Engineer: The binder covers a surface of strands, helices and loops on a ketopantoate reductase N-terminal domain-containing protein from Actinomycetes.

The target sequence is MTESPWSVAVVGPGGVGGLVGALLTRAGHPVVYVARPDTVAALTASGLDVSSVQYGDFHVPAAAVPRLASPVDVCVVAVKATTLGAALDCVPAQVLGDSLLLPLLNGVDHMTVLRRSFPAA

The starting design, a 69-residue minibinder, is MERRRFVEDGVTFIIEADGDTVRLVRVSKATNREAIRESIRLIMKAQEEGDTLSANLLLQAFIALMASQ

In silico complex, binder last:
Amino acid sequence: MTESPWSVAVVGPGGVGGLVGALLTRAGHPVVYVARPDTVAALTASGLDVSSVQYGDFHVPAAAVPRLASPVDVCVVAVKATTLGAALDCVPAQVLGDSLLLPLLNGVDHMTVLRRSFPAA
Amino acid sequence: MERRRFVEDGVTFIIEADGDTVRLVRVSKATNREAIRESIRLIMKAQEEGDTLSANLLLQAFIALMASQ
């Protein structure tokens, strides 16, 4: 293995988080979504359908867990500020370690896809 | 056409926007992995400053860098 893709966790698979994770999956990165159990079941069963003017329409499989159990290189946190504390409980600090943490807070909605085809909307 | 320059720790991003199309034109001084790390720092900085336009452009740069490996 002469090159290792970056492993990515995405906390909050709706909206921008789902889009970012899907784009990174398409680019060949291992992505795991962190979400509520019903969303995990939906993502695992159906994956993600992206419909985006900017990035086109495509489908990716989606690996998902209710709680992060393995280290990643980047953790994208794409939840609203009001739910951030609860979301971070699902990504323990000892698991994250030296991961680069990318919070996507207010003001990144402009990149939101128009529709996603997964039941947990 | 709008063009924005972002510089962080010696890494330069030039991002061009033309209507709905955004592209990364230039990363002038960094390995791809260094550029990815600096794009994350720049996104966080833009968000802390309330500069949502820059944060969105930088997020697109991050995605493009990750896709180019």

How do the two fit together?

Analyst: Every structure and outcome here is computed, and none is measured. The binder lays two helices across that surface. Helix 1 runs from target W6 along the strand bearing L100, L102 and P103, while helix 2 meets target L23, L24, Q54 and L104. Each mutant of the binder is compared with the parent, meaning the best design so far.

Engineer: What does R33→Y/Q47→D do in helix 1?

Analyst: It ranks about level with the parent, which stays. Binder R33 hydrogen-bonds to the backbone of target S4 and rests on W6; tyrosine gives up that bond but touches both W6 and L100. Binder Q47 bonds to the backbone of target P103 and L105, whereas aspartate bonds to that of G107. The pose shifts, and binder Q60 gains a hydrogen bond to target Y55, so gains may offset losses.

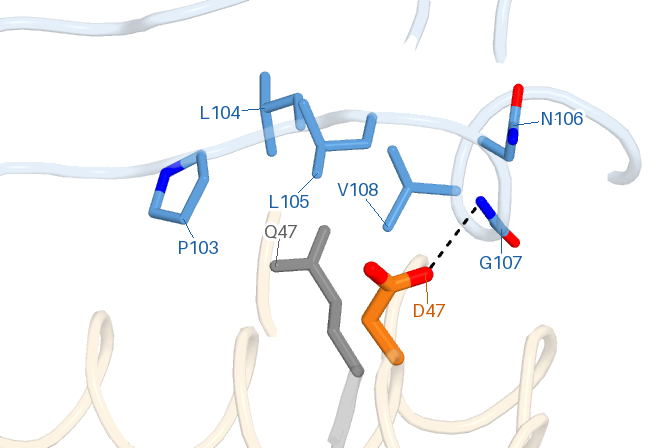
Q47→D is shown with the old side chain gray, the new one orange, and target residues including P103, L105 and G107 blue. Dashes in these pictures mark polar contacts in a single prediction; some don't hold up in repeat predictions, and the text doesn't count them.

Engineer: And F62→L/A67→Q, in helix 2?

Analyst: Predicted affinity decreases, so the pair is dropped. In the parent, F62 lies against target L102, and A67 only grazes target A27. The mutant cannot be placed reliably. A smaller leucine may leave hydrophobic space unfilled, though the glutamine could also contribute.

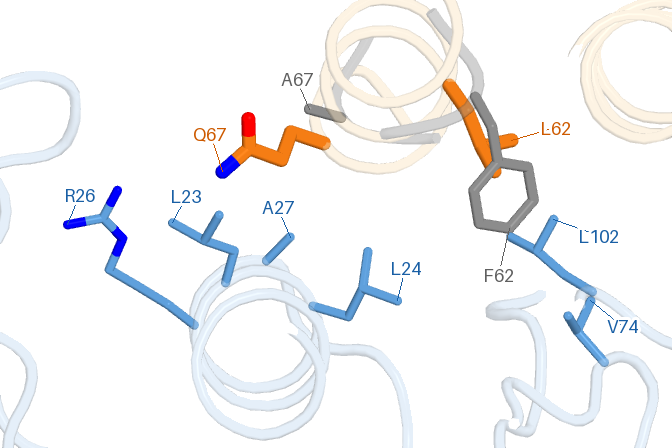
F62→L/A67→Q is shown with target L23, A27, V74 and L102.

Engineer: How about R37→M/L59→D, one in each helix?

Analyst: That ranks far lower and is discarded. Binder R37 originally touches target L100, and binder L59 touches target L104. There is no dependable pose for the mutant. Putting a charged aspartate against a leucine is the likelier problem, since it would shed water without gaining a partner, but the two mutations are not separated.

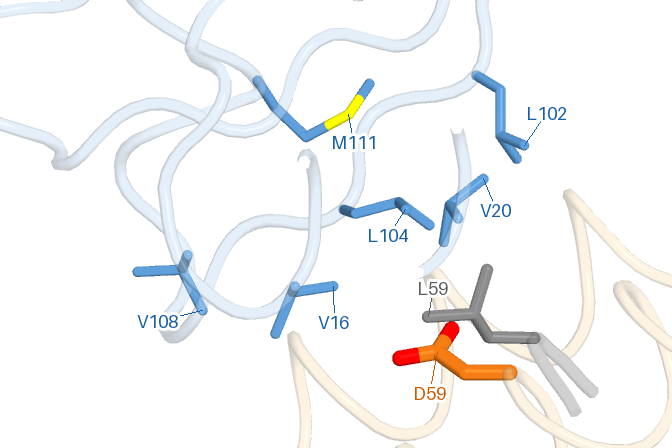
L59→D appears among target V16, V20, L102 and L104.

Engineer: What happens with Q69→T, at the binder's C-terminus?

Analyst: Predicted affinity is essentially unchanged, and the parent stays. Threonine leans on target H29 as glutamine does, which suggests that this contact does not need the longer amide.

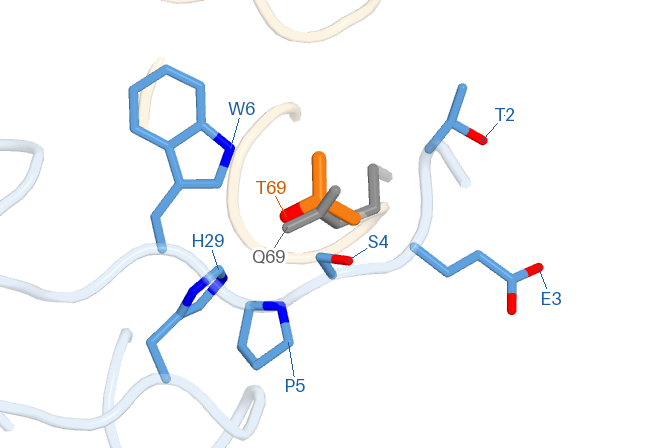
Q69→T is drawn beside target E3, W6 and H29.

Engineer: What about V22→A/I40→K, in strand 3 and helix 1?

Analyst: The modelled interface deteriorates, and neither is kept. Binder V22 has no stable target contact, but I40 nestles among target V74, L100 and L102. Lysine's charge probably suits that nonpolar patch poorly, although the mutant has no trustworthy pose to confirm it.

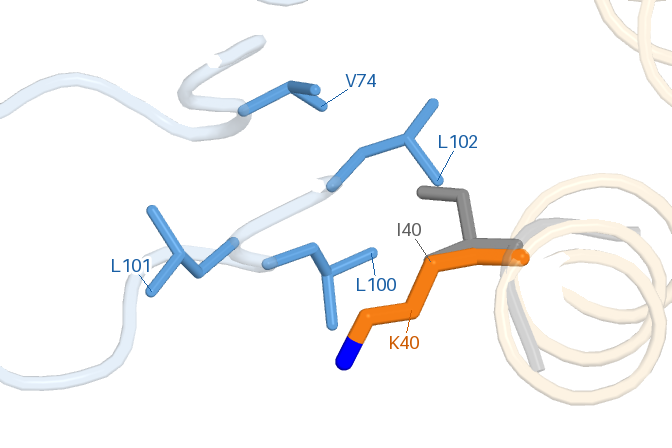
I40→K is shown with target V74, L100 and L102.

Engineer: And the same lysine with a loop mutation, D20→N/I40→K?

Analyst: This is expected to reduce affinity sharply, so the parent stands. Binder D20 only brushes target Q54 in the parent, and again the mutant finds no reliable placement. The shared lysine is the natural suspect in both losses, though it never appears alone and the contacts do not explain why this loss is larger.

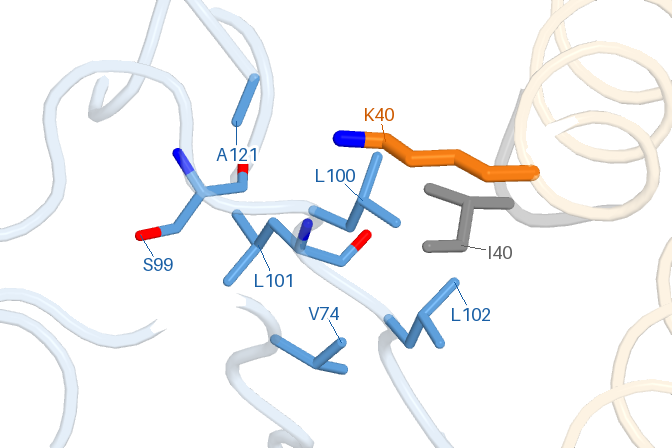
I40→K appears with target V74, S99, L100 and L102.

Engineer: How does Q47→M/M66→H fare, across the two helices?

Analyst: It ranks much lower and is set aside. Methionine at 47 cannot reproduce glutamine's hydrogen bonds to the target backbone. Binder M66 fits against target W6, L24 and H29, where histidine would be more polar and less pliable. Either change could matter, and the mutant's pose is too uncertain to tell.

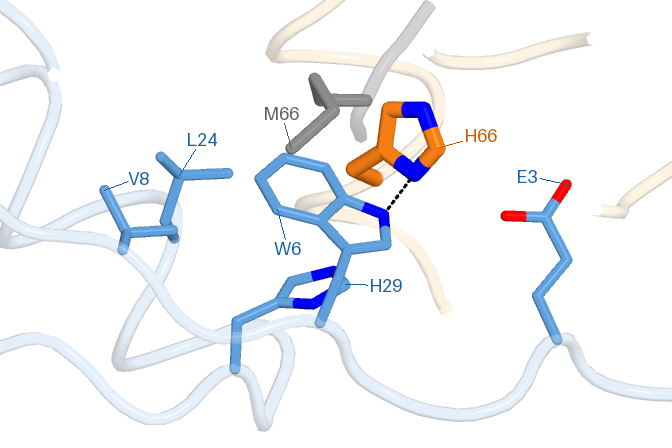
M66→H is drawn among target W6, L24 and H29.

Engineer: What comes of M44→E/T52→S, also one per helix?

Analyst: The ranking hardly moves, so the parent is retained. Glutamate at 44 touches target P103 as methionine does, presumably through its methylene groups. Serine at 52 preserves threonine's contact with target G107.

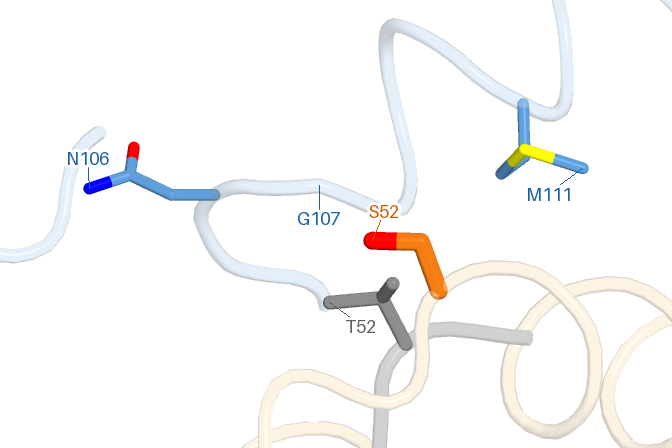
T52→S is shown near target N106, G107 and M111.

Engineer: And R33→K/Q69→W?

Analyst: Predicted affinity holds about steady, and neither carries forward. Lysine at 33 stays against target W6 without the bond to S4, while tryptophan at 69 makes no lasting contact. Neither that bond nor the terminal contact with target H29 seems essential.

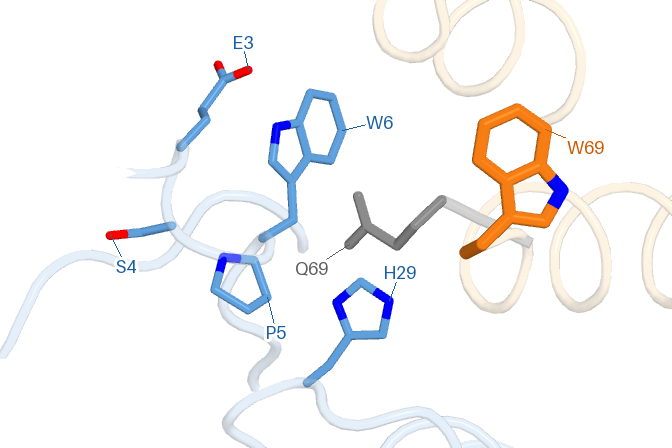
Q69→W appears beside target P5, W6 and H29.

Engineer: What does R33→E/I63→N give?

Analyst: The modelled interface deteriorates severely, and the pair is rejected. Glutamate reverses the charge of a helix 1 residue lying by target S4 and W6. Asparagine puts a polar amide where helix 2's I63 meets target L23. Since position 33 accepts tyrosine and lysine in other mutants, I suspect the lost isoleucine, but without a credible pose the charge reversal remains a candidate.

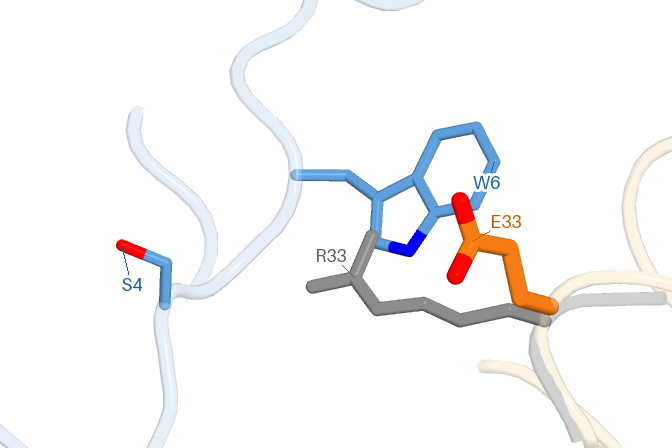
R33→E is overlaid on the parent's pose, with target S4 and W6.

Engineer: How about T21→I/N32→P, in strand 3 and helix 1?

Analyst: This ranks higher and becomes the parent. Neither original residue holds a target contact; afterwards I21 still has none, and P32 just skims target W6. Nearby, binder R33 gains a hydrogen bond to the backbone of target D98, and both R33 and I36 reach target L100. Binder M66 and Q69 stop resting against target H29. Isoleucine favors strands and proline can suit a helix's first turn, so the benefit may be structural, though neither can be credited alone.

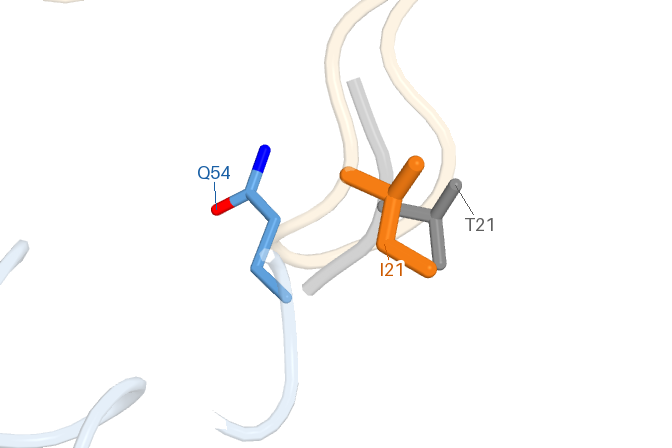
T21→I is shown with target Q54.

Engineer: What does Q60→H do, in helix 2?

Analyst: Predicted affinity increases, and H60 is carried forward. Glutamine hydrogen-bonds to target Q54 alone. Histidine bonds to both Q54 and Y55 and also lies against the tyrosine, plausibly because its ring combines polar nitrogens with a flat packing surface. Binder strand 3 joins in too: I21 now touches target Q54, and V22 makes a backbone hydrogen bond to it.

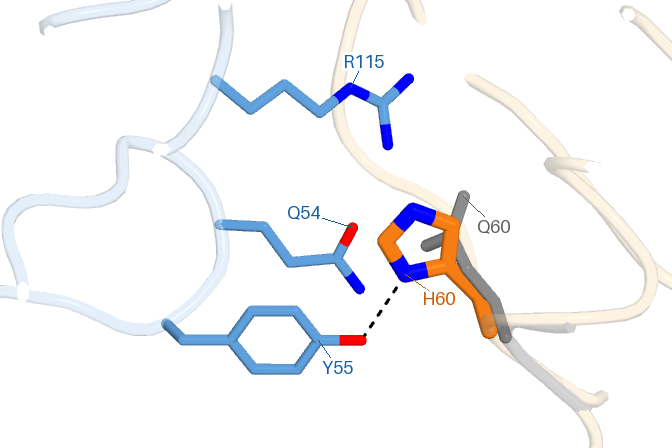
Q60→H is drawn with target Q54, Y55 and R115.

Engineer: And its neighbor, L59→N?

Analyst: That is expected to reduce affinity greatly, so leucine stays. Binder L59 sits against target V20 and L104, whereas asparagine scarcely reaches L104. Binder T52 also loses contact with target G107. This single mutation suggests that the site needs hydrophobic bulk, with even an uncharged polar group a poor substitute. That fits the earlier mutant containing L59→D.

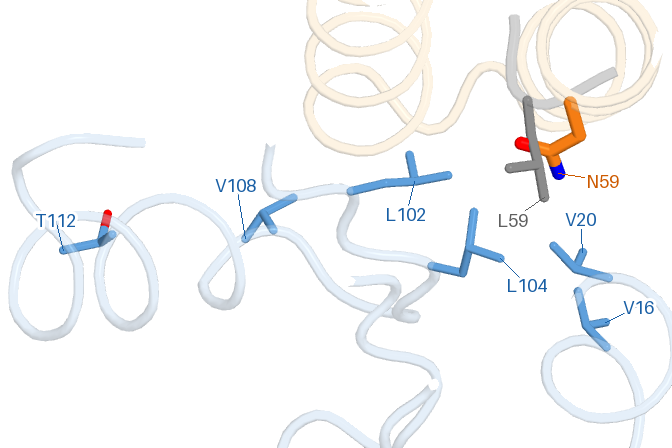
L59→N appears among target V20, L102, L104 and V108.

Engineer: What about R37→F, in helix 1?

Analyst: It ranks about the same, and arginine remains. Both side chains lie on target L100, while the contact between binder T52 and target G107 lapses. Arginine's aliphatic stem apparently serves as well here as an aromatic ring.

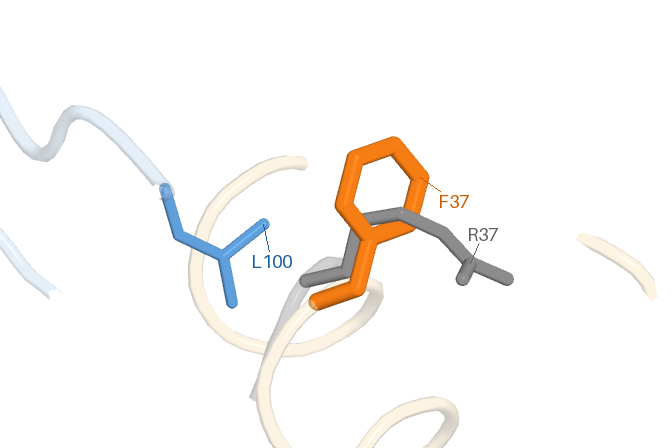
R37→F is shown beside target L100.

Engineer: How does V22→Q fare, in strand 3?

Analyst: There is little change in predicted affinity, so valine stays. The hydrogen bond to target Q54 survives, as one might expect when it uses the binder's backbone. Binder M44 and E48 gain contact with target M111, and E48 forms a salt bridge with target R115, while binder T52 leaves target G107. The added contacts bring no clear advantage.

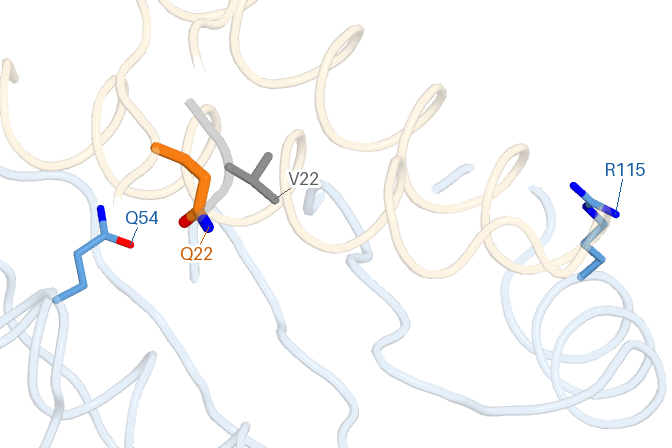
V22→Q is drawn with target Q54 and R115.

Engineer: What does M44→E do by itself?

Analyst: The modelled interface improves, making this the new parent. Glutamate keeps methionine's contact with target P103, adds M111 and forms a salt bridge with R115. Binder E48 settles against target V108, and binder T52 loses G107. Glutamate's stem seems to supply packing while its tip pairs with the positive charge. The earlier M44→E/T52→S mutant shows neither that bridge nor a gain, so the benefit probably depends on the surrounding sequence.

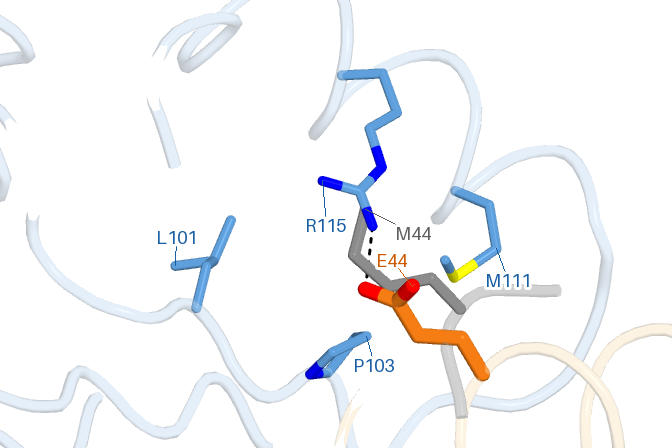
M44→E appears with target P103, M111 and R115.

Engineer: And R23→K/A30→G, in strand 3 and a loop?

Analyst: Predicted affinity decreases steeply, and the parent is kept. Neither position has a persistent target contact before or after. Even so, binder E44 loses its salt bridge to target R115, and binder E48 comes away from target V108. Glycine might loosen the loop leading into helix 1, but local contacts do not explain the result or single out either mutation.

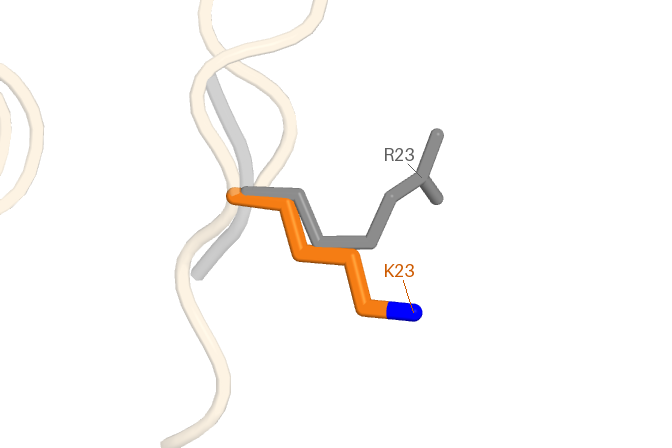
R23→K is shown with no target residue close enough to draw.

Engineer: What happens with T12→V, in strand 2?

Analyst: It ranks roughly even with the parent and is not adopted. The two side chains are similar in shape, and neither engages the target consistently.

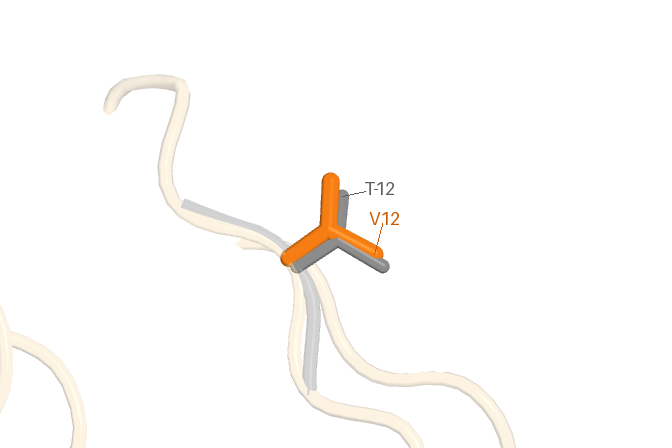
T12→V is shown without target residues, as none lies near enough.

Engineer: Which design comes out best overall?

Analyst: The one carrying T21→I/N32→P/M44→E/Q60→H. It ranks far higher than the start, and its interface is predicted with confidence.

Its sequence is MERRRFVEDGVTFIIEADGDIVRLVRVSKATPREAIRESIRLIEKAQEEGDTLSANLLLHAFIALMASQ

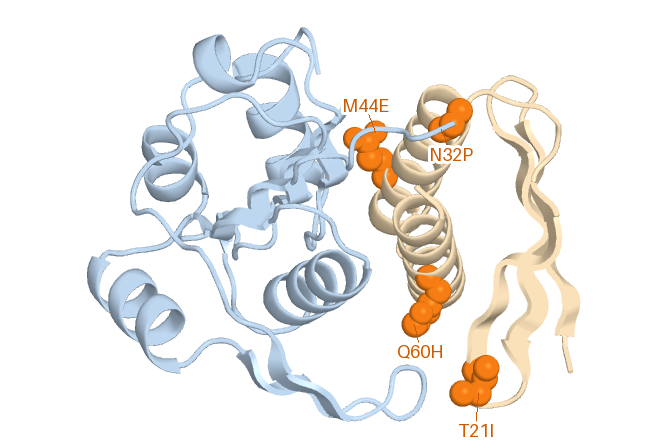
The whole final complex shows the target in pale blue and the binder in pale orange, with the side chains of T21→I/N32→P/M44→E/Q60→H as orange spheres.

Engineer: So what does this target want from a binder?

Analyst: The predictions favor a hydrophobic center built from both helices. Binder I36, I40 and I43 cover target W6, L100 and L102. On helix 2, L59 meets target V20 and L104, F62 meets V74 and L102, I63 meets L23 and Y55, and M66 meets W6, L24 and V74. The case for a sizeable nonpolar side chain is clearest at 59. At 40, 62, 63 and 66 it rests on paired mutations, and at 36 and 43 on contacts alone.

Around that center, they favor polar groups with specific partners: histidine at 60 for target Q54 and Y55, and glutamate at 44 where it can reach target R115. A hydrogen-bonding side chain at 47 appears to suit the target's loop backbone. Binder I21 and P32 are best kept together, while positions 33, 37 and 69 tolerate some variety.

The predictions argue against putting charged or polar residues into the center, and possibly against shrinking F62. They also call for care away from the interface, where a pair as mild-looking as R23→K/A30→G is expected to reduce affinity substantially.